Designing a minibinder for ribosomal protein bS6

Target, small ribosomal subunit protein bS6 from Cyanophyceae: MTVALKPFYETMYILRPDLGEELTQQAIEKFKTTLGDLGGEEIQVLNRGRRRLAYPIRKFSDGIYIQLNYYGGSNTVTAFERAMRLSEDVMRYLTIAQEPPEPIPGAEPLDIATPE

Starting binder, 76 residues: EEEEEEEGDEEEEREVWGNLSLLIPRFQYALKEAKSRRERRRVRRRYRSYFRRMRAELPEASRAEFDAMLRRVGID

Here is the predicted structure of the unmutated complex.
Amino acid sequence: MTVALKPFYETMYILRPDLGEELTQQAIEKFKTTLGDLGGEEIQVLNRGRRRLAYPIRKFSDGIYIQLNYYGGSNTVTAFERAMRLSEDVMRYLTIAQEPPEPIPGAEPLDIATPE
Amino acid sequence: EEEEEEEGDEEEEREVWGNLSLLIPRFQYALKEAKSRRERRRVRRRYRSYFRRMRAELPEASRAEFDAMLRRVGID
């Protein structure tokens, strides 16, 4: 995908399990909106649900696991992670860079076809 | 109360285990989402690199438990 416009990232985060359904949904929507405001594009939200943690975090042994897939720059990631770090609802977050799921349609590679 | 200040003490190892709580399920979903043998092989290679780095950050005494956990979740 050599000419993709922006890198593709996955940010995973864990919400406190004691927020209740309504506040959980509000937090999910808030972070989606925040990511978009910071430059994230084509944002996909995956609610992976309540899961037992491999190790307890802040006295909790489970949490609500959310995954965000998006395009953005490294500045987008840094700013978004700061927003999550400042939130009392987010117990842990981790961002990994991934290959884009699809090539850009119609993009021509730089290799030049020589008819002859 | 801020999580970052707590990381300055005994929490460095706890941080590794916390990140594992995110990375294991992501790996499992990546394997289930893979549609070919080539894609699964790429997923295993990528995530093995992540897990190896995390293992290196653990004290030696904790590495056996780390390895046992990865074996239980199917990390080759």

The site is a sheet and its adjoining loops. Target M12, I14, Y65, L94 and I96 form a largely hydrophobic patch, accompanied by charged E10, R48, R51 and R92 and a loop carrying L53, A54 and Y55. The binder engages it mainly through helix 1, with some help from helices 2 and 3. All structures and outcomes here are computed, not measured. Each variant is made from the current lead, initially the starting binder.

1. What does P25V do in helix 1, where the proline rests against target R51 and Y65? Prediction: The variant outperforms the starting binder in silico and becomes the current lead. Valine keeps both partners and adds target M12; it may fill the space better while restoring the backbone NH that proline denies a helix. Binder L20 and L23 now meet target A54 and L94, respectively, although binder E15 loses its salt bridge to target R92, and hydrogen bonds to target Y55 and Y65 disappear.

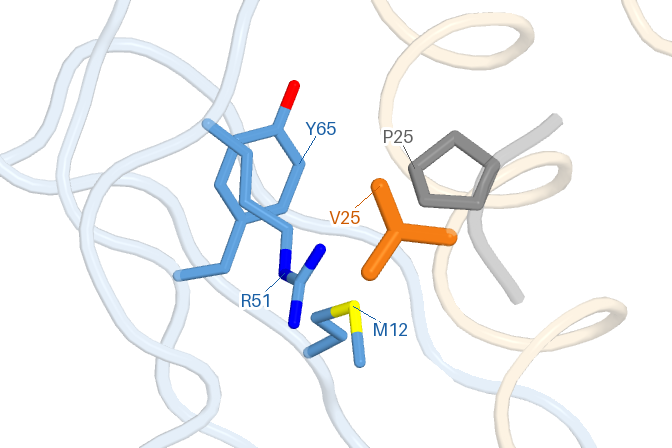
P25V, with the old side chain in gray, the new one in orange, and target M12, R51 and Y65 in blue. Here and below, any dashes link polar atoms that lie close in one sampled model; the text follows the consensus of the predictions, so the two can differ.

2. Binder W17 in helix 1 leans on target Y55. How does W17Q fare? Prediction: Modelled binding is about the same, and W17 stays. Glutamine also reaches Y55, suggesting that this contact needs no aromatic ring from the binder.

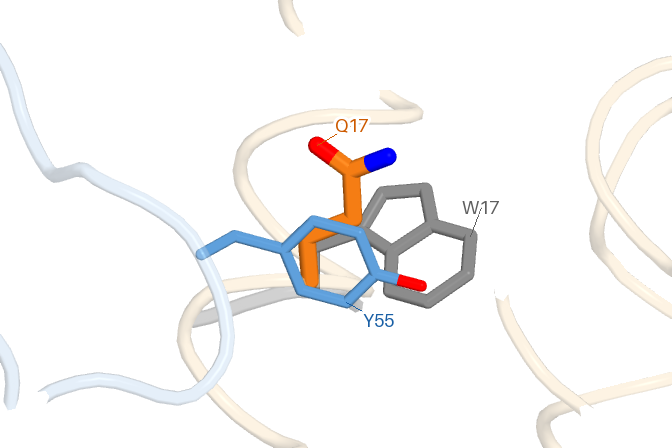
W17Q beside target Y55.

3. What about R38K, at a helix 2 position with no lasting target contact? Prediction: The variant matches the current lead in silico and is not kept. Lysine preserves the charge and likewise finds no regular partner.

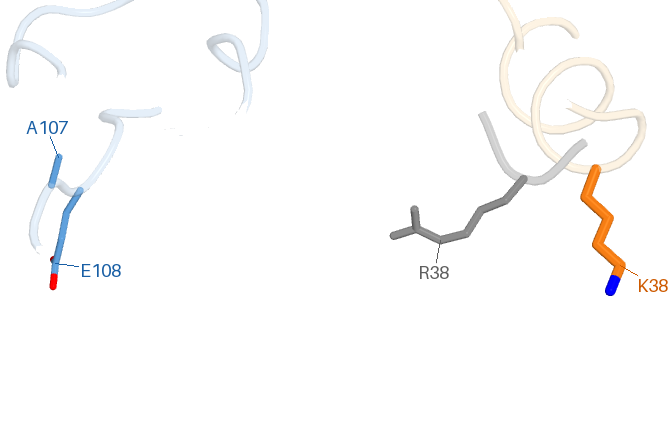
R38K with target A107 and E108.

4. Binder R26 in helix 1 forms a salt bridge with target E10, touches M12 and Q67, and sits near the positive R48. What follows from R26I? Prediction: Computed binding hardly changes, so R26 stays. Isoleucine lies against target E10, M12 and I96. Nonpolar contact and relief from charge repulsion may offset the lost salt bridge.

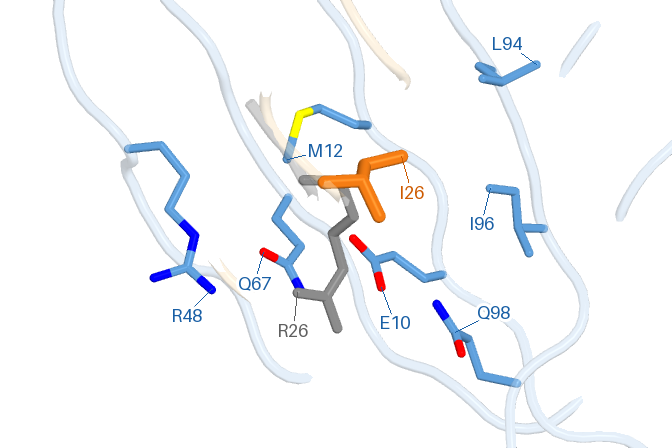
R26I among target E10, M12, R48, Q67 and I96.

5. Binder L22 in helix 1 nestles among target M12, Y13, I14, Y65, R92, Y93 and L94. What happens with L22H? Prediction: The mutation is predicted to destabilize the complex and is dropped. The variant cannot be placed reliably on the target, so its contacts are unknown. A rigid, polar ring plausibly suits this hydrophobic patch poorly.

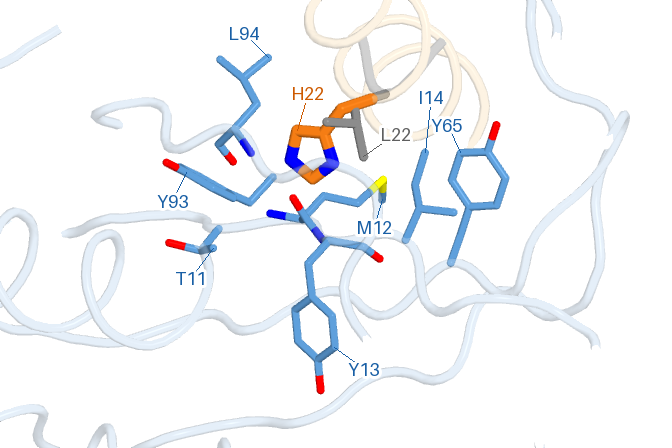
L22H overlaid on the current lead's pose, with target M12, I14, Y65 and L94.

6. How does L22F fare, replacing the same leucine on the same patch? Prediction: Expected binding is weaker, and leucine stays. Phenylalanine reaches the same target residues, but the binder shifts: its S21 and L23 leave target L53 and L94, while its R26 gains target I96. Hydrophobicity alone seems insufficient, and a broad ring may fit only by disturbing its neighbors.

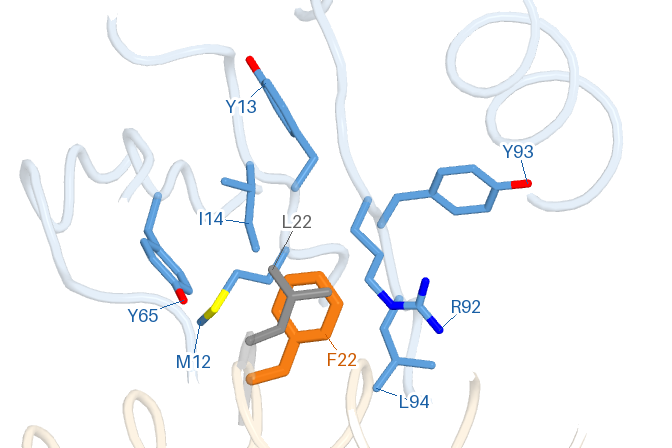
L22F among target M12, I14, Y65 and L94.

7. Binder R14 in helix 1 only grazes target Y55 and R92. What is the effect of R14K? Prediction: It is neutral in silico and is not adopted. Lysine brushes R92 alone, and such marginal contacts probably contribute little.

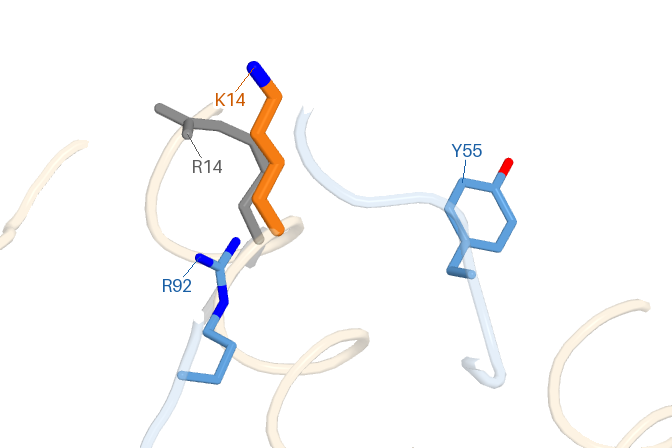
R14K with target Y55 and R92.

8. What does N19L do in helix 1, where the asparagine touches target L94? Prediction: Modelled binding holds level, so N19 remains. Leucine meets the same residue, and its greater hydrophobicity brings no evident benefit.

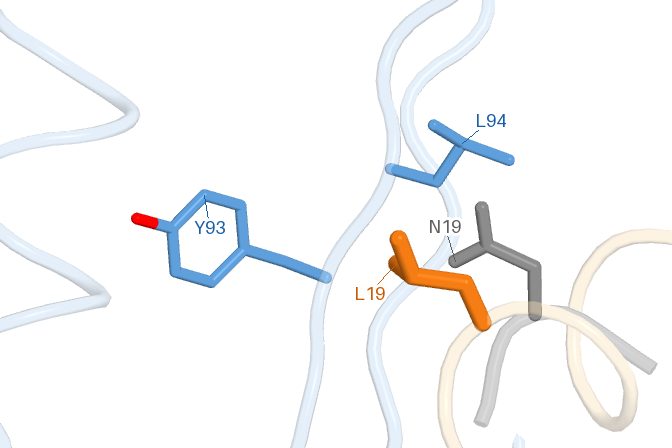
N19L beside target Y93 and L94.

9. Binder Y29 in helix 1 lies against target R48 and R51 and hydrogen-bonds to R51. How does Y29N compare? Prediction: It underperforms the current lead in silico and is set aside. Asparagine still touches R48 but loses R51. It is probably too short to replace tyrosine, whose ring offers arginines a flat surface and whose hydroxyl can accept a hydrogen bond.

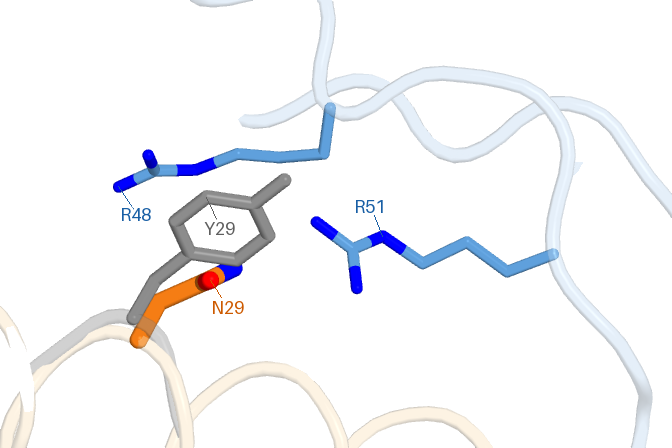
Y29N with target R48 and R51.

10. What comes of R38H, again replacing the helix 2 arginine that lacks a consistent target partner? Prediction: Computed binding is essentially unchanged, and R38 stays. Histidine makes no persistent contact either, as expected of a position outside the interface.

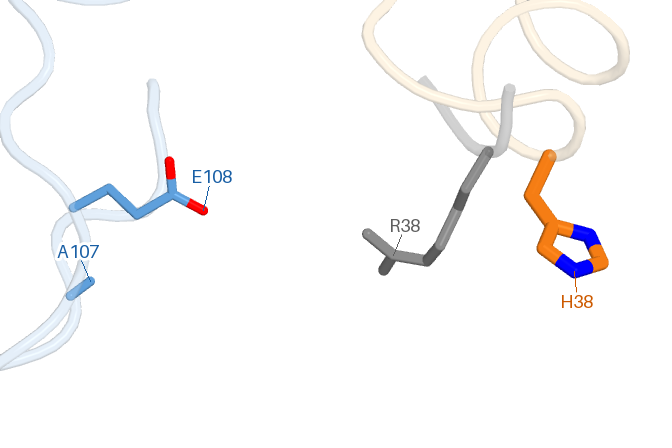
R38H with target A107 and E108.

11. Binder Y50 in helix 2 rests on target I96. What does Y50L change? Prediction: The variant is on a par with the current lead in silico and is not carried forward. Leucine has no sustained target contact, which suggests that the tyrosine's contribution is small.

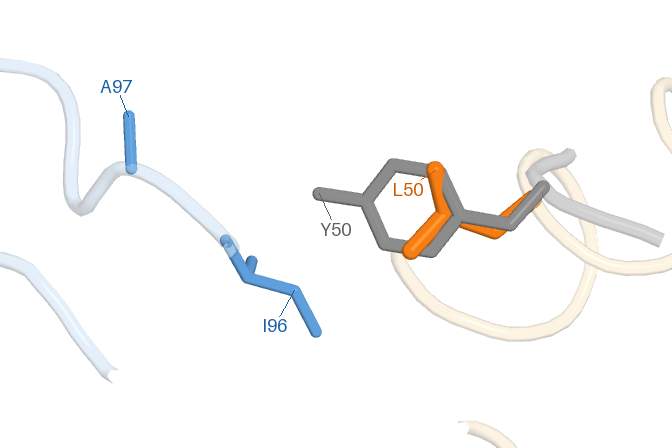
Y50L with target I96 and A97.

12. How does L22A fare, shortening the leucine that spans the sheet from target Y65 to L94? Prediction: Expected binding is about the same, and L22 stays. Alanine touches only target M12 and L94. The contacts do not explain why so much can be lost without cost, but the position appears to tolerate a small side chain better than a ring.

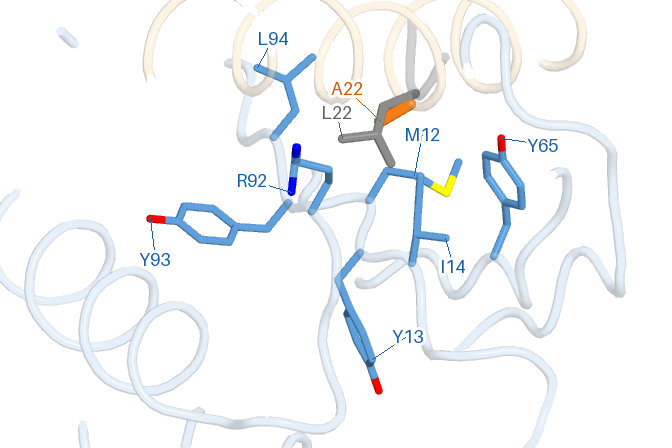
L22A among target M12, I14, Y65 and L94.

13. In helix 1, binder N19 touches target L94, while binder S21 touches target L53 and hydrogen-bonds to the backbone of A54. What does N19T+S21N do? Prediction: Modelled binding is much stronger, and this variant becomes the current lead. T19 stays on target L94. N21 lies against target L53 and Y55 and hydrogen-bonds to the backbones of both A54 and Y55. Elsewhere, binder E15 regains its salt bridge with target R92 and binder Y47 meets target I96, while binder L20 leaves target A54. The longer asparagine may anchor the loop more effectively, but neither mutation is tested alone, so the gain belongs to the pair.

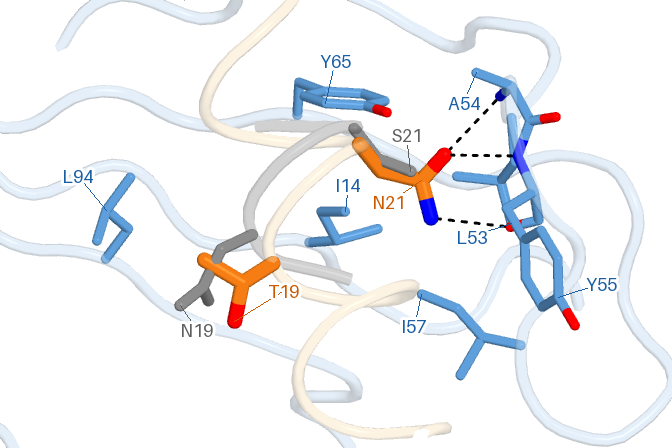
N19T+S21N with target L53, A54, Y55 and L94.

14. Binder R26 now pairs with the charge of target E10 and touches M12. What happens with R26F? Prediction: The mutation is predicted to stabilize the complex and joins the current lead. Phenylalanine gives up the salt bridge but spreads over target E10, T11, M12, Q67, L94 and I96. Since isoleucine is neutral here, albeit in an earlier lead, the ring's breadth probably matters more than simply removing the charge.

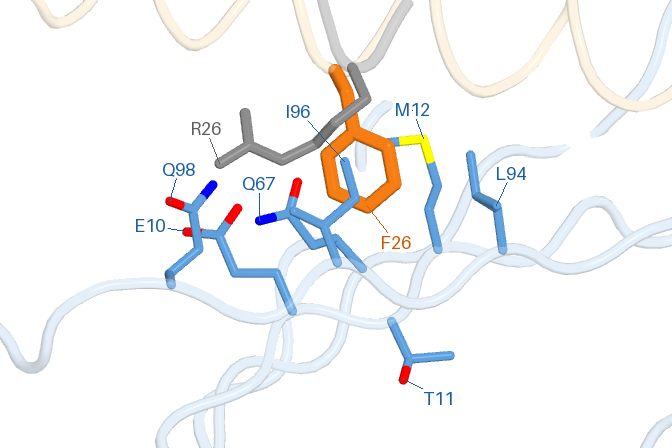
R26F among target E10, T11, M12, Q67, L94 and I96.

15. Binder E65 in helix 3 makes glancing contact with target Y55. What about the charge reversal E65R? Prediction: There is no appreciable change in silico, and E65 stays. Arginine finds no stable target partner, so charge here seems to matter little.

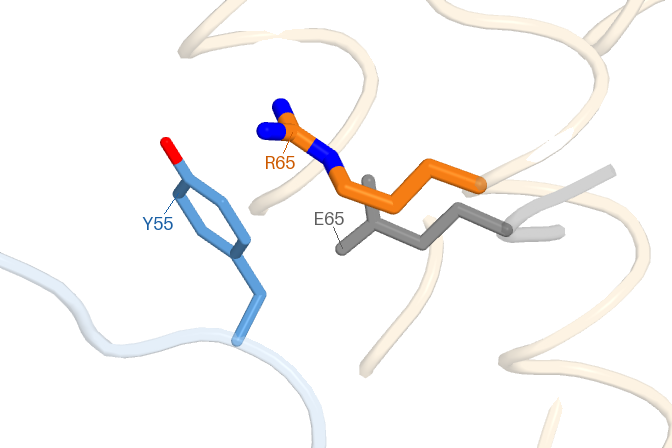
E65R with target Y55.

16. Binder N21 contacts the target loop from L53 to Y55, and binder F26 covers the sheet around target M12. How does N21A+F26L compare? Prediction: It underperforms by a wide margin in silico, and neither mutation is kept. A21 merely grazes target A54, without the loop hydrogen bonds. L26 retains target M12, Q67 and I96 but loses E10, T11 and L94. The binder moves: its L22 and M69 leave target Y13 and A54, while its Y47 and Y50 gain hydrogen bonds to target E10 and the A97 backbone. A looser hold on both loop and sheet is a likely cause, though each mutation's share is unknown.

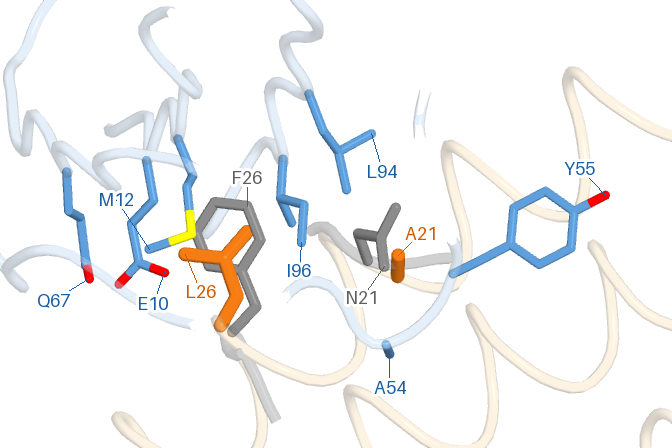
N21A+F26L with target M12, A54, Y55, Q67 and I96.

17. What does L22I do, moving the branch point of the side chain that sits among target M12, I14, Y65 and L94? Prediction: Computed binding is comparable, and leucine remains. Isoleucine keeps target M12, I14, R92, Y93 and L94 but loses Y13 and Y65. Together with alanine, it suggests that several aliphatic shapes suit this position.

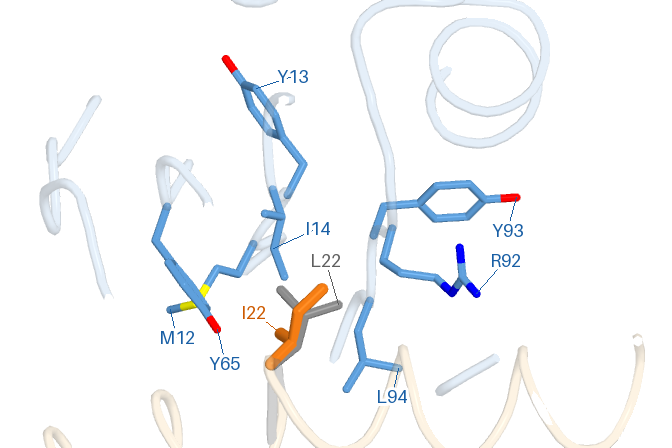
L22I among target M12, I14, Y65 and L94.

The best design overall carries N19T+S21N+P25V+R26F. Its predicted binding is much stronger than the starting binder's, and its interface is modelled with confidence.

Final binder: EEEEEEEGDEEEEREVWGTLNLLIVFFQYALKEAKSRRERRRVRRRYRSYFRRMRAELPEASRAEFDAMLRRVGID

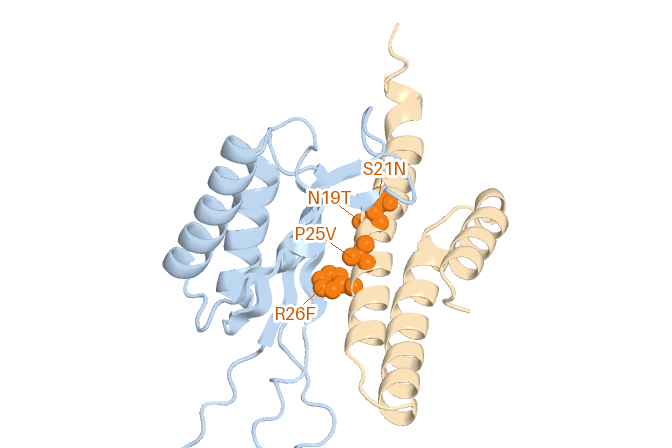
The final complex, with the target in pale blue, the binder in pale orange, and side chains that differ from the start as orange spheres.

What does this target want from a binder? The predictions favor a helix that covers the hydrophobic sheet and makes polar contacts around it. On the sheet, they favor an aliphatic side chain at binder position 22, valine over proline at 25, and a broad phenylalanine ring at 26. At the loop, they favor binder N21, which hydrogen-bonds to the backbone of target A54 and Y55, though its benefit is seen only together with binder T19. Binder Y29 supplies a long aromatic side chain for target R48 and R51. Binder E15 and E33 form salt bridges with target R92 and R48, but their importance is untested.

The predictions disfavor histidine or phenylalanine at binder position 22, shortening Y29 to asparagine, and trimming N21 and F26 together. The substitutions tried at binder positions 14, 17, 38, 50 and 65 make little predicted difference.